Engineer: This site on bacterial phosphoribosylglycinamide formyltransferase mixes loop backbone, which needs hydrogen-bond partners, with hydrophobic and charged side chains. How can a minibinder satisfy them all?

The target is: MKIAVLLSGSGRTLDNFHEKIAAGLLNASIEVVVSNVVSALGLTKARQYGYPAFPSRSNKETNDILSNYDVELVCLAGYLKLYKPLPQWARRVLNIHPALIPSFCGPGYYGMHVHRAVLKRGVKVSGCTVHFANEVYDEGPIVVQQCVPVFDDDSPETIAGRVFDSECIAYPEAINLIAEKGVDYYWRNLS

The starting binder is: GRKYQLIMPDLSGFKVSQQFELTDLLYAVYMGEDPDKVRRQFEDFVKKEGITDEQAILSFRELLDDRIDDVKEMEAEEAAAAQ

The predicted pose of the binder on its target:
Amino acid sequence: MKIAVLLSGSGRTLDNFHEKIAAGLLNASIEVVVSNVVSALGLTKARQYGYPAFPSRSNKETNDILSNYDVELVCLAGYLKLYKPLPQWARRVLNIHPALIPSFCGPGYYGMHVHRAVLKRGVKVSGCTVHFANEVYDEGPIVVQQCVPVFDDDSPETIAGRVFDSECIAYPEAINLIAEKGVDYYWRNLS
Amino acid sequence: GRKYQLIMPDLSGFKVSQQFELTDLLYAVYMGEDPDKVRRQFEDFVKKEGITDEQAILSFRELLDDRIDDVKEMEAEEAAAAQ
């Protein structure tokens, strides 16, 4: 599976993808890395790993960059800008959310506030969701969900760490499943 | 309400305790807070916390500016659609 990675920050997910590819646990090749933040550490890491890496300040520029590479999936990896794909990628944008959709998603559920809301509500199970993105964000097909326990003595910090560890398993697993089953399989129940 | 949401910031270059304040700054911009006020709040926060990681500081400034531009574009699109 040939992937693009879009990021805005330190590149924690990029690090995980690089490590899992080297370990044979992620059946993908990273064709290009793009960030809306010129100084993002994730771009520096991408260049150190040997991946083509570019800043971009617009959807048009991002799509022009991606068009120079053989990209089958666009993986959002802490990307804080709305990505608007070209038609060839309209059903090929993958995202990860640090909760079990449909819970703790939508307006107001971002960053550490997701985990604060989990604790405030008192749920005993949290996790992450890897899904296809569409124009309405969280309405694309779900590929993988990973559950993590929520303990009575948790803080938002300890939940965030446990959820991120599950993201590191779930995101590569989702890409591998898409490579095996094909993109169209996941969209088969939607008009 | 705003249609665009902050999906998940990767602020791992900061302490977790600092990430709460930083995500609140990004959200304040999204909710229409004065950009100059939010920029000052970030600079004051850096001083208060004694943050010295110049790379993390620079990348957050750029992220904040990009978010401000996105909100301006979204507001312009909404205004055009109402005409």
């Amino acid at each position: 599976m040939k992937i693009a990675v879009l990021l805005s920050g330190s590149g924690r997910t990029l690090d995980n993808f690089h490590e899992k590819i080297a370990a044979g646990l992620l059946n993908a090749s990273i064709e290009v890395v793009v960030s809306n933040v010129v100084s993002a550490l994730g771009l520096t890491k991408a260049r150190q790993y040997g991946y083509p890496a570019f800043p971009s300040r617009s959807n048009k520029e991002t799509n022009d960059i991606l068009s120079n590479y053989d990209v089958e999936l666009v993986c959002l990896a802490g990307y804080l800008k709305l990505y608007k794909p070209l038609p060839q990628w309209a059903r090929r944008v993958l995202n990860i959310h640090p909760a079990l959709i449909p819970s703790f998603c939508g307006p107001g559920y971002y960053g550490m506030h997701v985990h604060r809301a989990v604790l405030k509500r008192g749920v005993k199970v949290s996790g992450c969701t890897v899904h296809f993105a569409n124009e309405v964000y969280d309405e694309g097909p779900i590929v993988v969900q990973q559950c993590v326990p929520v303990f009575d003595d948790d803080s938002p910090e300890t939940i965030a760490g446990r959820v991120f560890d599950s993201e590191c398993i779930a995101y590569p697993e989702a890409i591998n499943l898409i490579a095996e089953k094909g993109v169209d399989y996941y969209w088969r129940n939607l008009s | 309400g705003r249609k665009y949401q902050l999906i998940m910031p990767d602020l791992s270059g900061f302490k977790v305790s600092q990430q709460f304040e930083l995500t609140d700054l990004l959200y304040a911009v999204y909710m229409g807070e004065d950009p100059d006020k939010v920029r000052r709040q970030f600079e004051d926060f850096v001083k208060k916390e004694g943050i010295t990681d110049e790379q993390a500081i620079l990348s957050f400034r750029e992220l904040l500016d990009d978010r401000i531009d996105d909100v301006k574009e979204m507001e312009a699109e909404e205004a055009a659609a109402a005409q």

Analyst: Every structure and outcome here is computed; none is measured.

Engineer: What do binder replacements D to E at position 10 and L to F at position 58 do to complex formation?

Analyst: It is predicted to be strongly disfavoured. D10 hydrogen-bonds to the backbone of target S10, G11 and R12, while L58 rests against target S39. The candidate cannot be placed reliably; longer glutamate may not fit that loop.

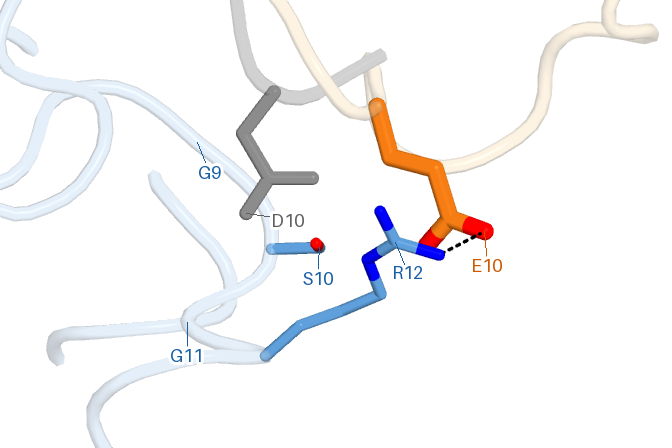
D to E at position 10, old side chain gray and new orange, with target G9 to R12 in blue. Throughout, dashed lines are the polar contacts of just the one model drawn; the text goes by what most predictions agree on, which may be fewer bonds.

Engineer: Are Y to E at position 4 and L to Y at position 26 beneficial for engagement?

Analyst: No, they are predicted to be detrimental. Y26 gains a hydrogen bond to target L80's backbone, but binder R67 loses its own as the binder shifts. E4 also abandons tyrosine's hydrophobic contact with target L82.

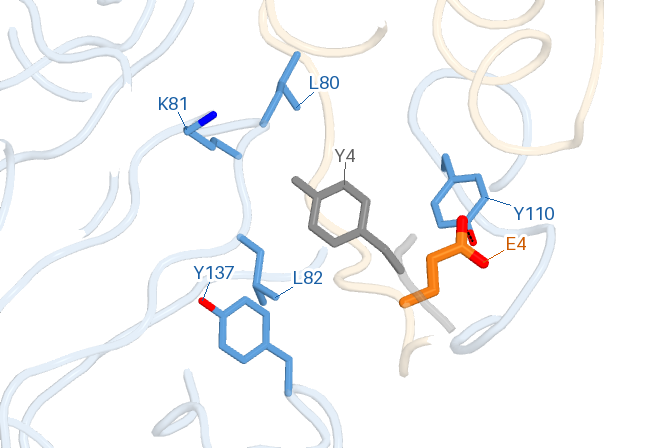
Y to E at position 4, with target L80, K81 and L82.

Engineer: Are M to H at position 8 and S to L at position 59 likely to harm binding?

Analyst: Yes, severe harm is expected. M8 lies against target P98 and G111, and S59's backbone hydrogen-bonds to target S39. No dependable arrangement emerges, perhaps because of histidine's polarity or leucine's bulk.

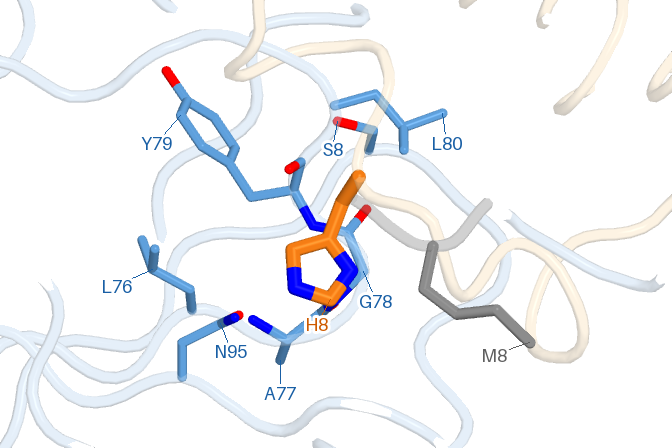
M to H at position 8, overlaid on the earlier pose, with target L76 to L80.

Engineer: Would F to H at position 20 with D to I at position 66 be an upgrade?

Analyst: No, a large predicted downgrade, with no trustworthy placement. F20 nestles against target M112, R116 and P156; D66 bonds to target N36 and K81. Histidine is less hydrophobic and isoleucine cannot form those polar bonds, so either could be responsible.

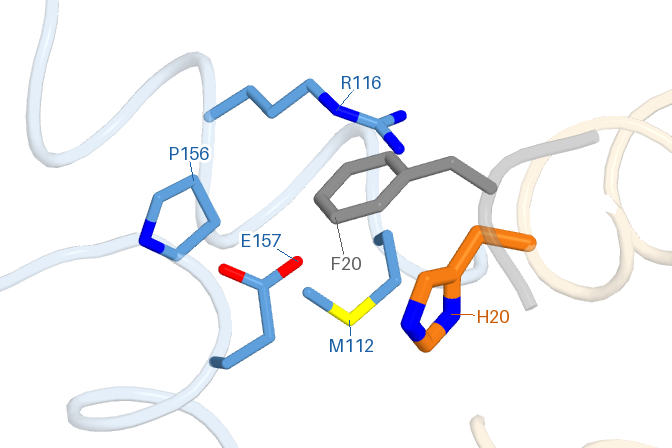
F to H at position 20, with target M112, R116 and P156.

Engineer: How do D to W at position 10 and L to F at position 63 affect complex formation?

Analyst: The prediction heavily disfavours it, leaving the geometry uncertain. Tryptophan removes the carboxylate that grips the target's S10 loop, and phenylalanine may crowd target V37 and L80, where leucine sits.

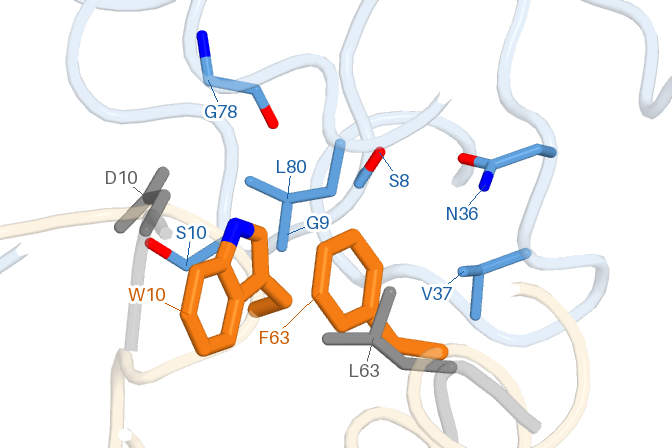
D to W at position 10 and L to F at position 63, overlaid on the earlier pose, with target S10, V37 and L80.

Engineer: Can L to F at position 6 with T to E at position 23 be considered beneficial?

Analyst: Yes, the predicted benefit is large, making this the best design so far. L6 only grazes target Y109, whereas F6 lies against target L80 and Y110. E23 keeps threonine's contact with target Y110 and reaches G111 and M112, hydrogen-bonding to the latter's backbone. Both added hydrophobic contact and longer reach plausibly help.

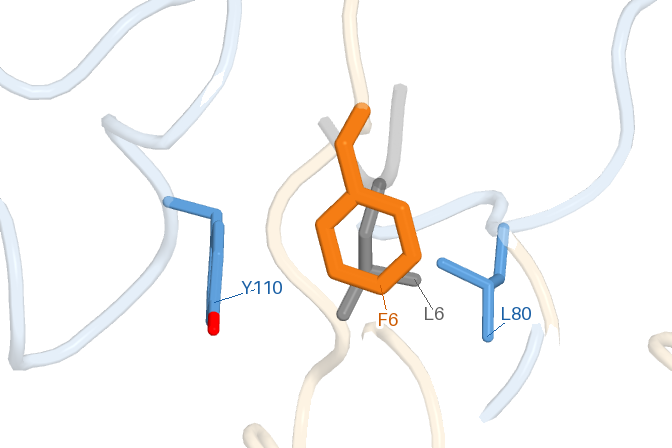
L to F at position 6, with target L80 and Y110.

Engineer: Is harm likely from M to P at position 8 and S to Y at position 59?

Analyst: Yes, predicted binding is much worse. Proline weakens methionine's contact with target G111. Y59 trades target S39 for S8, G9, V37 and A40, while binder Q55 loses its bond to target S39. The new contacts apparently cannot compensate.

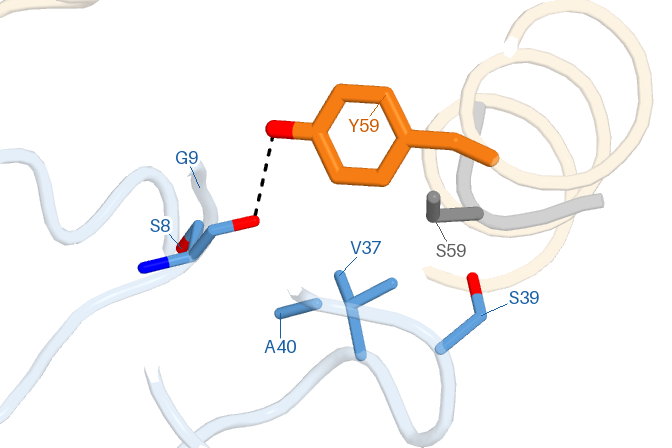
S to Y at position 59, with target S8, V37 and S39.

Engineer: Suppose we take F to Y at position 20 and S to L at position 59. An upgrade?

Analyst: No, a steep computed downgrade, without a reliable placement. F20 contacts the target's M112 patch and S59 meets target S39. L59 recurs in a poor candidate, suggesting crowding, though it is never changed alone.

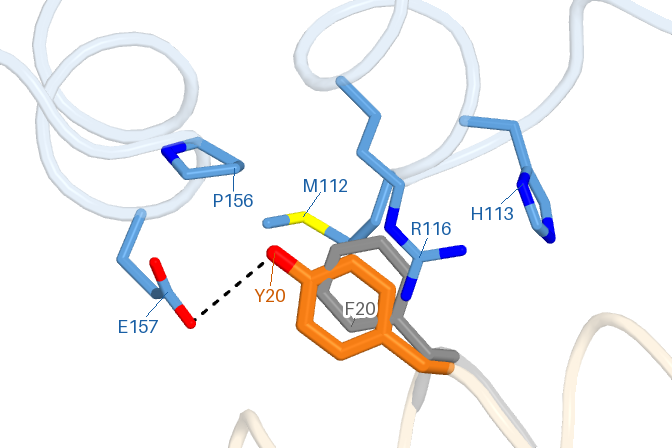
F to Y at position 20, with target M112, H113 and R116.

Engineer: What follows from Q to F at position 5 and V to N at position 16?

Analyst: Complex formation is predicted to be essentially unaffected, so neither is kept. Position 5 exchanges target D138 for Y137, and position 16 still touches target E157.

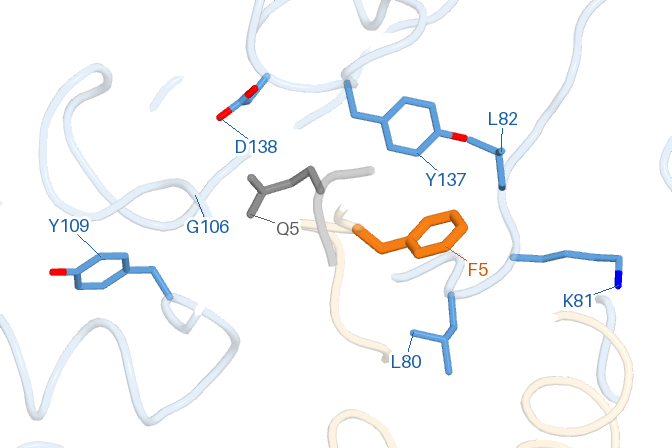
Q to F at position 5, with target Y137 and D138.

Engineer: Do E to G at position 23 and Q to H at position 55 benefit engagement?

Analyst: No, they are modelled as detrimental. Glycine loses glutamate's bond to target M112 and merely brushes Y110. Histidine loses glutamine's bond to target S39. Either missing backbone bond could matter.

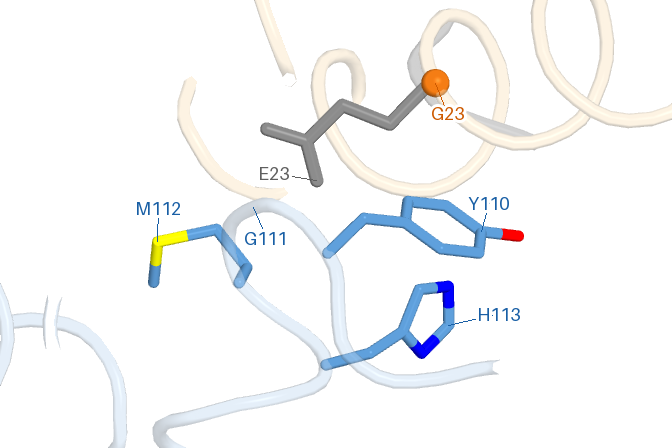
E to G at position 23, with target Y110, G111 and M112.

Engineer: Would F to R at position 6 and S to Y at position 59 hurt binding?

Analyst: Yes, badly, the prediction says. Arginine gives up target L80 and Y110 for a faint contact with N95, and Y59 again turns toward target S8. The binder shifts, and its D10 loses a bond to target R12's backbone.

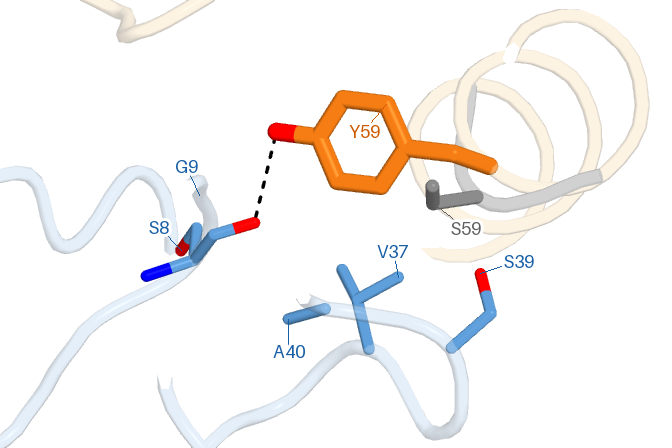
S to Y at position 59, with target S8, G9 and A40.

Engineer: Are Q to N at position 55 and R to F at position 67 an upgrade?

Analyst: Yes, a predicted upgrade, and both join the best design so far. N55 retains the bond to target S39's backbone, and F67, like arginine, contacts target L80. Unchanged partners leave the gain unexplained, although phenylalanine may suit that leucine better.

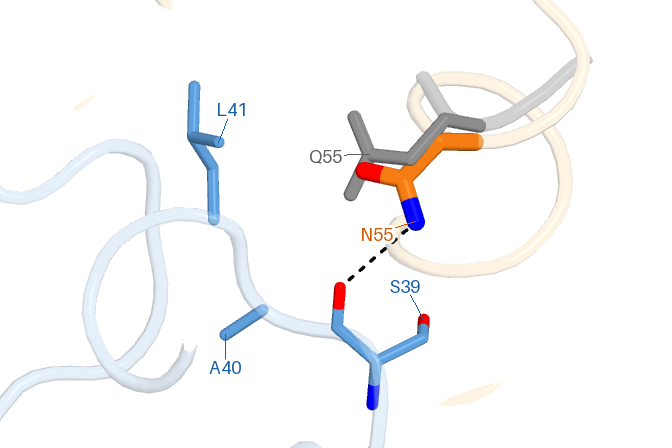
Q to N at position 55, with target S39, A40 and L41.

Engineer: What happens with G to Q at position 13 and F to Y at position 20?

Analyst: Complex formation is predicted to be favoured, and both carry forward. Glycine scarcely reaches target S10; Q13 hydrogen-bonds to it and contacts target L41. Y20 keeps target M112 and R116 but loses H113 and P156. Glutamine may supply the gain, and tyrosine's acceptance here casts more suspicion on L59 earlier.

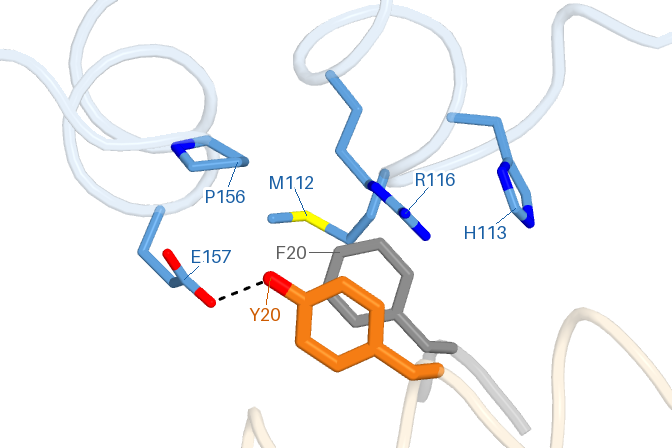
F to Y at position 20, with target M112, R116 and P156.

Engineer: Are P to K at position 9 and Y to F at position 27 beneficial?

Analyst: No, they are expected to be highly detrimental. Lysine exchanges proline's contacts with target S8 and L80 for a bond to I96's backbone, and binder D10's bonds rearrange. F27 lacks the hydroxyl for bonding to target G108's backbone. That loss, or a floppier binder loop, could explain it.

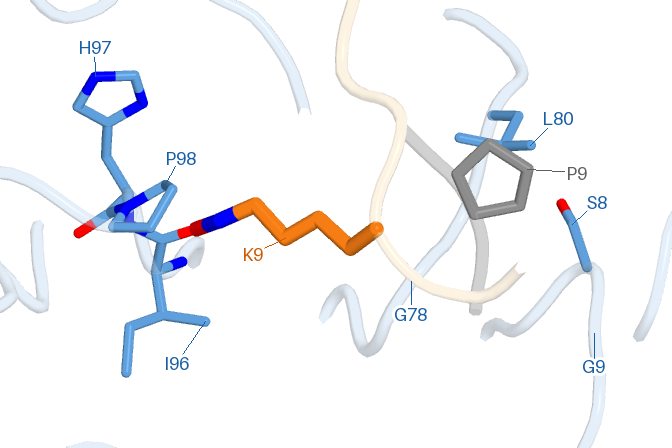
P to K at position 9, with target S8, L80 and I96.

Engineer: Are Y to F at position 20 and D to S at position 66 likely to be harmful?

Analyst: No, they are predicted to be neutral, and neither is adopted. F20 regains target P156. S66 loses the hydrogen bond to target N36 and salt bridges with R57 and K81, so these are either dispensable or compensated.

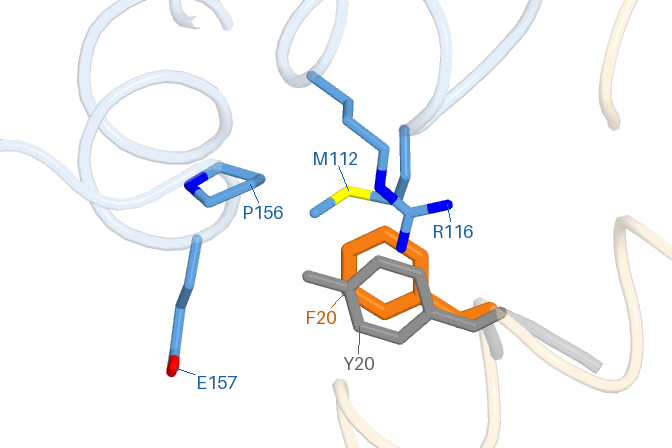
Y to F at position 20, with target M112, R116 and P156.

Engineer: Which design is best overall?

Analyst: The one carrying F6, Q13, Y20, E23, N55 and F67, predicted to bind far better than the start: GRKYQFIMPDLSQFKVSQQYELEDLLYAVYMGEDPDKVRRQFEDFVKKEGITDENAILSFRELLDDFIDDVKEMEAEEAAAAQ

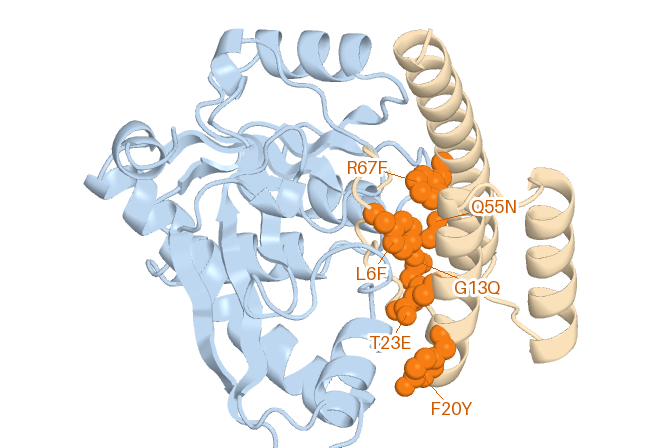
The final complex, target pale blue and binder pale orange, with side chains differing from the start as orange spheres.

Engineer: What does this target want from a binder?

Analyst: The predictions favour polar groups that meet its loops: binder D10 and Q13 around target S10, E23 at target M112, Y27 at target G108, and N55 at target S39. They also favour hydrophobic F6, P9 and F67 around target L80, phenylalanine or tyrosine at binder position 20, and small serine at 59. They argue against enlarging binder residues 10 or 59, disturbing M8 or P9, or putting charge at 4 or 6. Since replacements come in pairs, each preference remains an inference.